Designing a nanobody against a fern dirigent protein

Target, a dirigent protein from Adiantum capillus-veneris: MPTSLEYYVHVGFALPSLGTLIAPIDSSGSTGTFGQTQLFAFNVTEGADPTSYSLGSMRGYTVQASSTADFHGVEVEVLTYDDGSLNGTISLQGLINAGTNEIAIVGGTGDFRSARGYAIITFLNSTATVALYHHQLFFL

Starting nanobody: EVQLQASGGGLVQAGGSLRLSCAASRSVDIPLQNGWYRQAPGKQRELVASISRDGTKYYPDSVKGRFAISRDNAENTVYLQMNSLKPEDTAVYYCNTIGRNLALFWGQGTQVTVSS

Co-folded model of the target and the binder:
Amino acid sequence: MPTSLEYYVHVGFALPSLGTLIAPIDSSGSTGTFGQTQLFAFNVTEGADPTSYSLGSMRGYTVQASSTADFHGVEVEVLTYDDGSLNGTISLQGLINAGTNEIAIVGGTGDFRSARGYAIITFLNSTATVALYHHQLFFL
Amino acid sequence: EVQLQASGGGLVQAGGSLRLSCAASRSVDIPLQNGWYRQAPGKQRELVASISRDGTKYYPDSVKGRFAISRDNAENTVYLQMNSLKPEDTAVYYCNTIGRNLALFWGQGTQVTVSS
Repeated sequence: MPTSLEYYVHVGFALPSLGTLIAPIDSSGSTGTFGQTQLFAFNVTEGADPTSYSLGSMRGYTVQASSTADFHGVEVEVLTYDDGSLNGTISLQGLINAGTNEIAIVGGTGDFRSARGYAIITFLNSTATVALYHHQLFFL
Repeated sequence: EVQLQASGGGLVQAGGSLRLSCAASRSVDIPLQNGWYRQAPGKQRELVASISRDGTKYYPDSVKGRFAISRDNAENTVYLQMNSLKPEDTAVYYCNTIGRNLALFWGQGTQVTVSS
């Protein structure tokens, strides 16, 4: 297992890439997001260009869970990863907000069995249809 | 919590114009996307304009050339300029925001009615 990995995540805004599974708990017309659950399935590539080598997909969900004006969600995701040499899944979870985020690597399968560590998630840019994120994984 | 308030709707004759506003209750980092949607009675909600963080804009063919989205980051406000309005544009118009943590915020709607 490597000491680190990096890749790019393409966050499409439309179905089936991103969608609202559960509306906010307060459904009275409130603009709040508490309890809102987003489902996602994002393409993952070796380089920032969307035509770069496809490493796999990032599947998971976020649950918005803020009790204050601050804006936080819980993110749980599983990366399917295959670079032609390493093959398996990587499981990640943690708190996210609008800035640069750190979440935990909590396990994996295949070549990533017993994986532990952390990921640094950085927003790079967005178009009208897709946002681009960079992930840096550091294994312990 | 961010609250979105859409305003500027009303009654207008065909061929007329309206400008809708969507104001956020507090300053936040520039979101991934701002969007305008509409929903007529008995219809599904449909996207009519979006603007990304980098300023890239999108319009479906049904409104392209007639509607224009813009954003004023200093005022935390997104606008929809609607020109050459048609009776089929009659709907409740909603704005939304997609945050960098993927949270989706919706504003309350504003009614637009276009008479022939």

The target site spans strands and loops, mixing hydrophobic residues (F13, L18, F42, F71, F123) with polar ones (Q36, Q38, Q64, S126). Numbering is sequential along each chain and follows no antibody scheme. All structures and binding outcomes here are computed, not measured. Each trial modifies the baseline, the best design so far, and is compared with it.

Trial 1. Binder A103, in CDR3, rests against target Q64. Evaluate A103->W: better binder, worse binder, or equivalent? Result: A worse binder is predicted. The variant cannot be placed reliably, but the bulky indole may be hard to fit where a methyl group sits. The baseline stands.

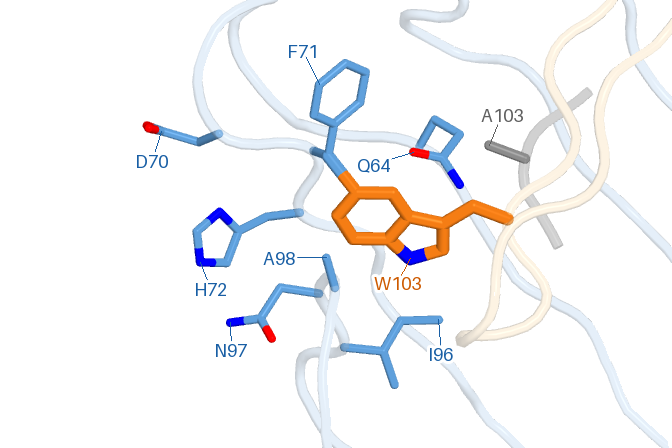
A103->W near target Q64 and F71, with the old side chain gray, the new one orange and target residues blue. These views use one predicted model apiece and draw its polar contacts as dashes; the text counts only contacts that most of the models share.

Trial 2. Binder L32, in CDR1, touches target F13, F123 and A131, and its backbone hydrogen-bonds to S126. Binder S52, in CDR2, lies against target T127 and A128. Would L32->I with S52->D hurt binding? Result: Yes, the pair is predicted to hurt and is dropped. No dependable structure emerges, and either the altered branching or the added charge could be responsible.

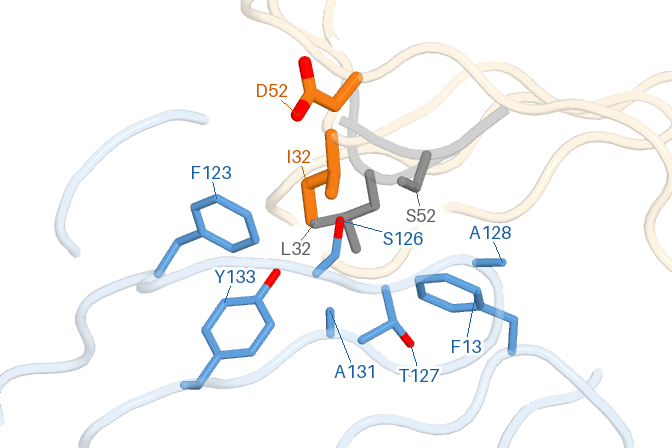
L32->I and S52->D near target F13, F123, T127 and A128.

Trial 3. Take binder S52 alone, beside target T127 and A128. Is S52->N worth synthesizing for tighter binding? Result: No, it is expected to bind worse, so serine stays. The new contacts are uncertain, but this spot may suit a small hydroxyl better than a larger amide.

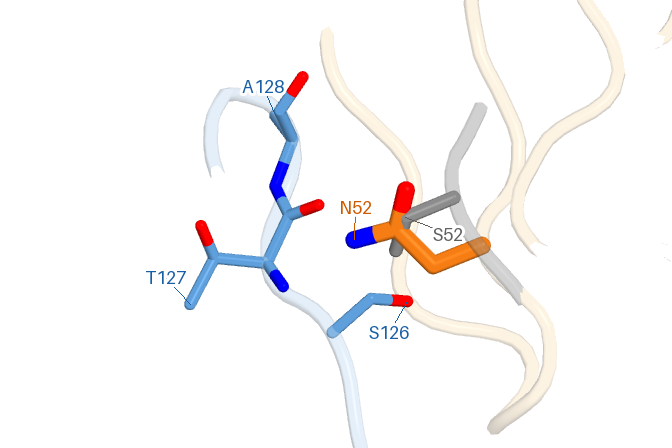
S52->N beside target S126, T127 and A128.

Trial 4. Binder F105, in CDR3, leans on target T33 and F71. Which way do you predict F105->W shifts affinity? Result: Downward; predicted affinity drops, and phenylalanine stays. The model settles on no clear arrangement. Perhaps the larger ring system fits these target loops less well.

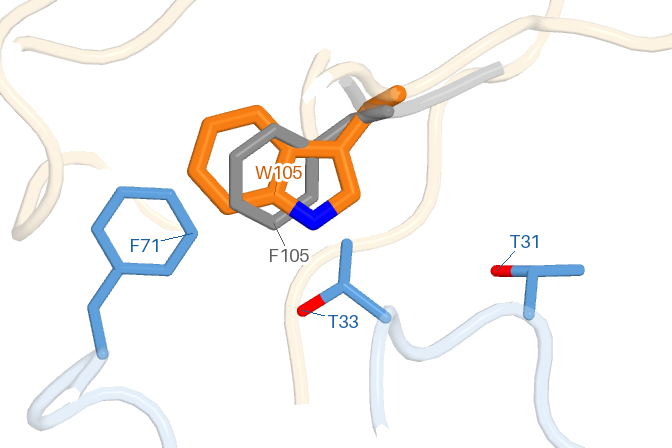
F105->W beside target T31, T33 and F71.

Trial 5. Binder L102, in CDR3, nestles against target L18 and F42, with a hydrogen bond from its backbone to Q38. In which direction does L102->E push binding? Result: Steeply downward in the prediction, so leucine stays. The variant's placement is unreliable, but a carboxylate would probably pay heavily for giving up water among hydrophobic neighbours.

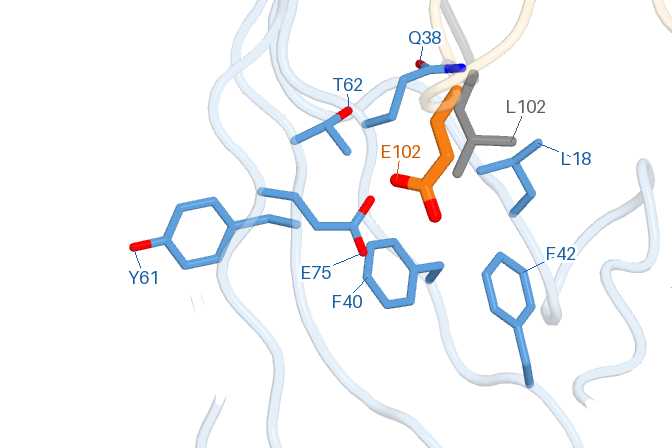
L102->E laid onto the baseline's pose, near target L18, Q38, F40 and F42.

Trial 6. Binder S52 borders target T127 and A128, while binder L104, in CDR3, hydrogen-bonds through its backbone to target Q36. Does S52->R with L104->F reduce affinity? Result: Yes, computed affinity falls sharply, and neither swap is kept. Both add bulk, so crowding is plausible, but there is no trustworthy structure and we cannot divide the blame.

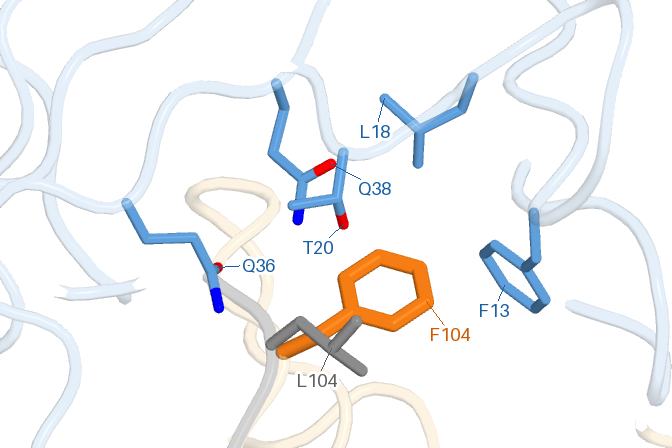
L104->F near target F13, L18, T20, Q36 and Q38.

Trial 7. Binder I98, in CDR3, touches target F13. Evaluate I98->N: better binder, worse binder, or equivalent? Result: A far worse binder is predicted, and isoleucine stays. The new geometry is unresolved, though a polar amide is probably a poor substitute for hydrocarbon against an aromatic ring.

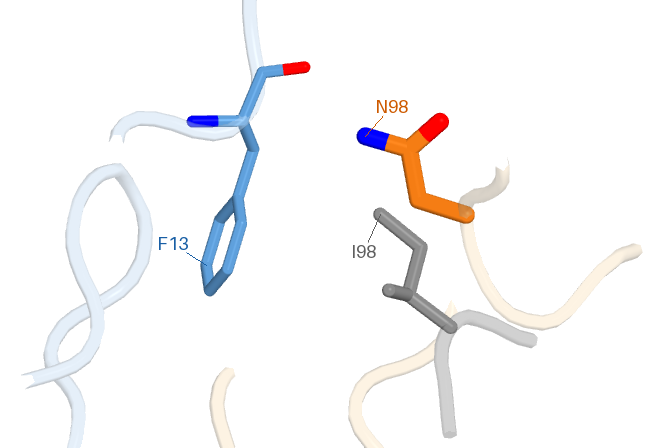
I98->N overlaid on the baseline's pose, beside target F13.

Trial 8. Binder R26, in CDR1, hydrogen-bonds to the backbone of target A69, and binder S52 meets target T127 and A128. Would R26->L with S52->D hurt binding? Result: Yes, it is predicted to hurt badly, leaving the baseline unchanged. The complex cannot be modelled with confidence. Leucine's side chain cannot make arginine's bond, and aspartate may be unwelcome, but neither swap is tested alone.

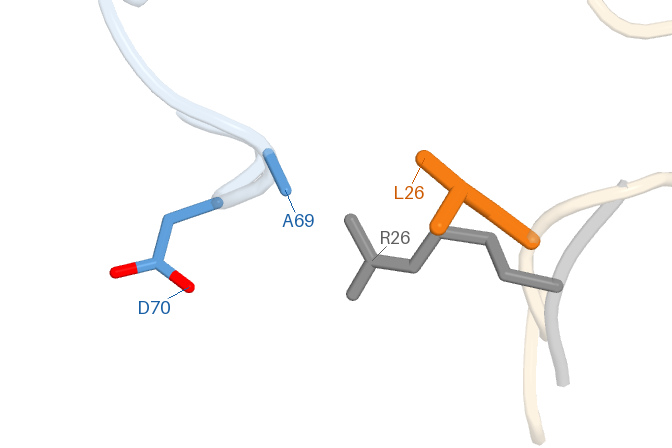
R26->L laid onto the baseline's pose, near target A69 and D70.

Trial 9. Binder T56, in CDR2, sits against target A128. Is T56->D worth synthesizing for tighter binding? Result: Yes, it is expected to bind better and joins the baseline. The aspartate touches target T127 and hydrogen-bonds to the backbone of A128. Binder L32, S52 and D54 gain contacts with target Y133, S126 and N125, respectively. A carboxylate readily accepts a bond from a backbone NH, which may settle CDR2 along this stretch.

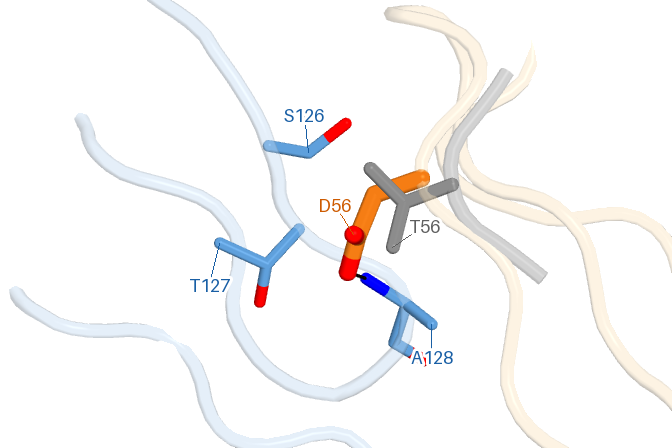
T56->D beside target S126, T127 and A128.

Trial 10. Binder N101, in CDR3, hydrogen-bonds to target Q64 and the backbone of F71, and touches I96 and N97. Which way do you predict N101->S shifts affinity? Result: Upward; predicted affinity rises, and the swap is carried forward. Serine gives up target F71 and N97, keeps Q64 and I96, and bonds through its backbone to T62. Binder S52 trades a bond to the backbone of target S126 for one to its side chain, and binder D54 also gains a bond to that residue. Binder E1 and L32 lose touch with target G32 and A131, respectively. The smaller side chain may let CDR3 sit closer to the target strand.

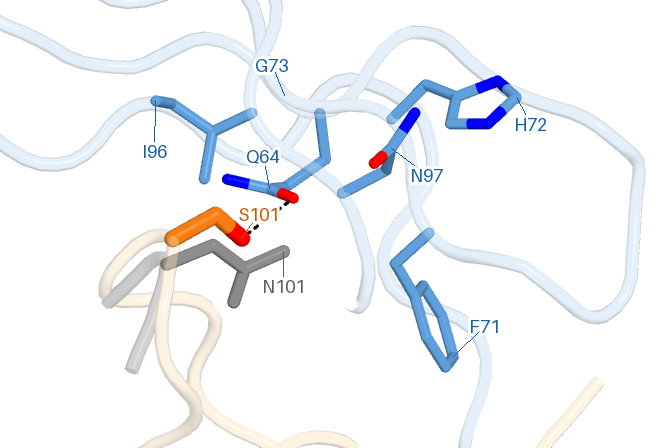
N101->S among target Q64, F71, I96 and N97.

Trial 11. Binder N34, in CDR1, makes no lasting contact with the target, and binder S50, in CDR2, only grazes target A128. In which direction does N34->A with S50->V push binding? Result: Upward in the prediction, and both enter the baseline. Valine now rests against target A128, while alanine remains out of steady contact. Binder I98 reaches target L18, and binder E1 and S52 recover the contacts just lost. Valine may supply useful nonpolar surface and alanine may act indirectly, but neither can take the credit alone.

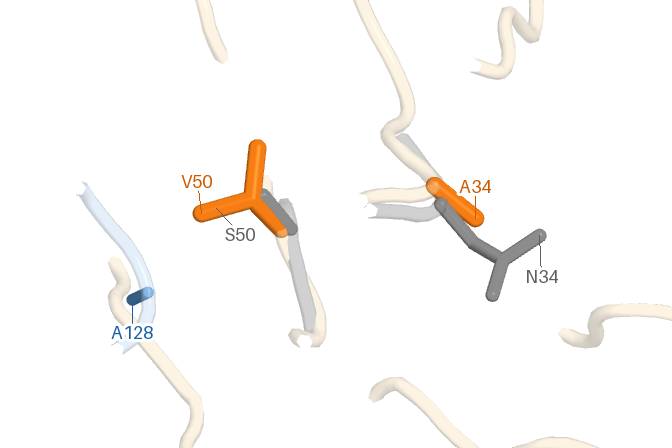
S50->V and N34->A, shown with target A128.

Trial 12. In this updated baseline, binder A103 still lies against target Q64. Does A103->W reduce affinity here? Result: Yes, computed affinity falls, and alanine stays. Tryptophan touches target Q64 and F71, and binder R100 gains a bond to the backbone of target T100. However, binder E1 and R26 lose their contacts with target G32 and A69. Together with trial 1, this suggests that making room for the ring disturbs the fit elsewhere.

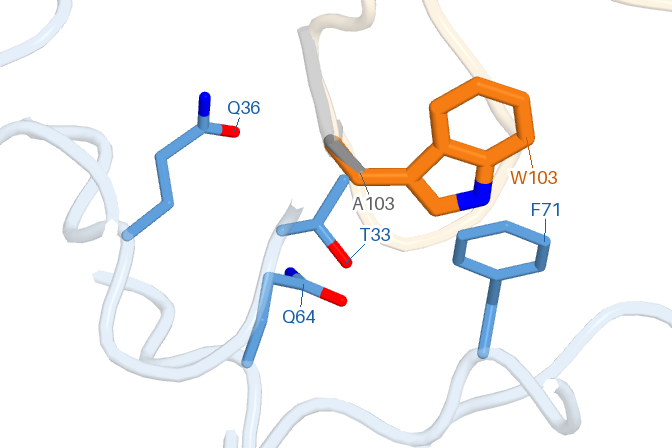
A103->W among target T33, Q36, Q64 and F71.

Trial 13. Binder Q33, in CDR1, touches target F13 and hydrogen-bonds to the backbone of A128. Evaluate Q33->F: better binder, worse binder, or equivalent? Result: A far worse binder is predicted, so glutamine stays. Phenylalanine still meets target F13 but cannot form the hydrogen bond. An aromatic contact apparently does not make up for that polar link.

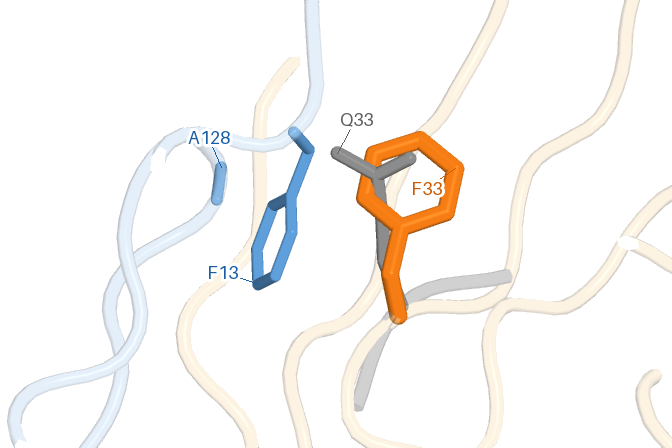
Q33->F near target F13 and A128.

Trial 14. Binder D54, in CDR2, touches target N125 and hydrogen-bonds to S126 through both backbone and side chain. Would D54->G hurt binding? Result: Yes, it is predicted to hurt, and aspartate stays. Glycine merely brushes target S126. Binder L32 regains target A131, but binder S52 and S101 lose hydrogen bonds. Removing the side chain and freeing the backbone may loosen CDR2, with effects reaching CDR3.

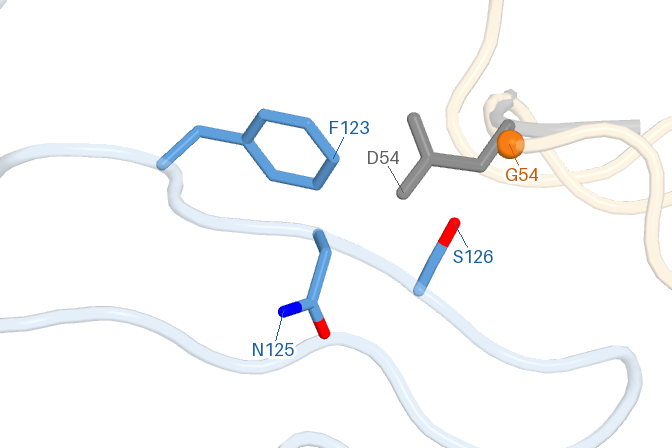
D54->G beside target F123, N125 and S126.

Trial 15. Binder L32 now lies against target F13 and F123. Is L32->N worth synthesizing for tighter binding? Result: No, it is expected to bind worse, so leucine stays. Asparagine keeps target F13 and hydrogen-bonds to Y133 but loses F123, while binder S52 loses its bond to the backbone of target S126. Leucine's fit against both rings seems to be worth more than the new bond.

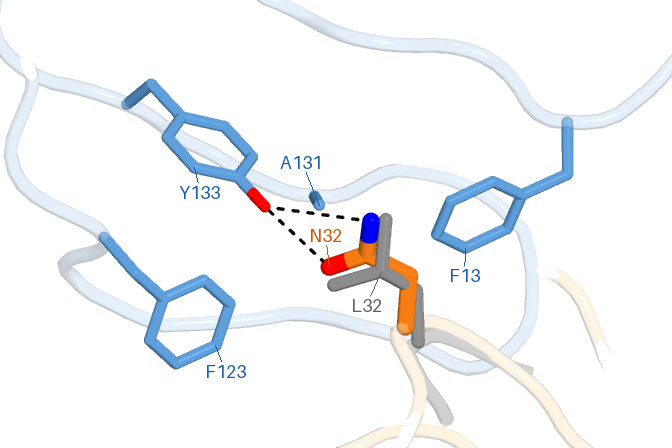
L32->N among target F13, F123, A131 and Y133.

Trial 16. Binder L102 now contacts target L18, Q38, F40 and F42, its backbone still bonded to Q38. Which way do you predict L102->S shifts affinity? Result: Downward; predicted affinity drops steeply, and the baseline stands. Serine keeps target L18 and Q38, bond included, but loses F40 and F42. Binder I98 also loses target L18, and binder R100 its bond to target A98. As with glutamate, the likely cost is removing hydrophobic bulk from an aromatic patch.

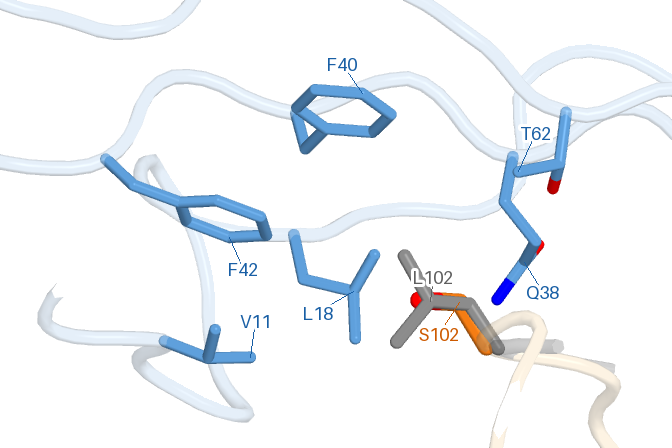
L102->S among target L18, Q38, F40 and F42.

The best design carries N34->A, S50->V, T56->D and N101->S: EVQLQASGGGLVQAGGSLRLSCAASRSVDIPLQAGWYRQAPGKQRELVAVISRDGDKYYPDSVKGRFAISRDNAENTVYLQMNSLKPEDTAVYYCNTIGRSLALFWGQGTQVTVSS

It is predicted to bind far better than the start, with moderate confidence in the modelled interface.

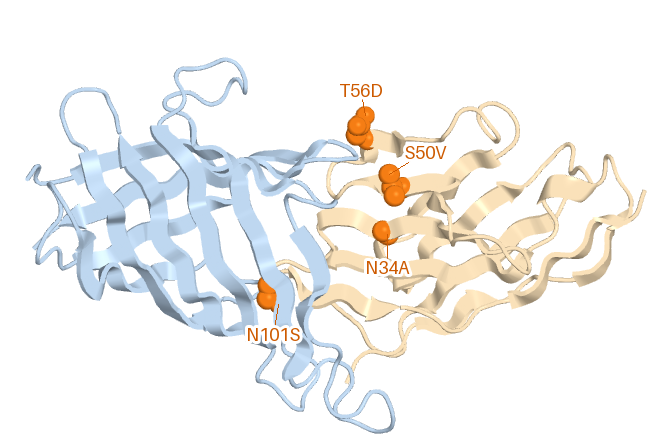
The whole final complex, with the target pale blue, the binder pale orange and side chains that differ from the start as orange spheres.

What, then, does this target want? The predictions favor aliphatic binder side chains on its hydrophobic patches: L102 against target L18, F40 and F42, I98 against target F13 and L18, and L32 against target F13 and F123. Along target N125 to A128, they favor hydrogen bonding from binder Q33, S52, D54 and D56. Binder V50 and A34 are supported only as a pair. Beside target Q64, small binder residues fare best, namely S101 and A103.

In the binder, the predictions argue against polar replacements at 32, 98 and 102, tryptophan at 103 or 105, phenylalanine at 33 and glycine at 54. Enlarging S52 also looks unfavorable, although only asparagine is tested alone.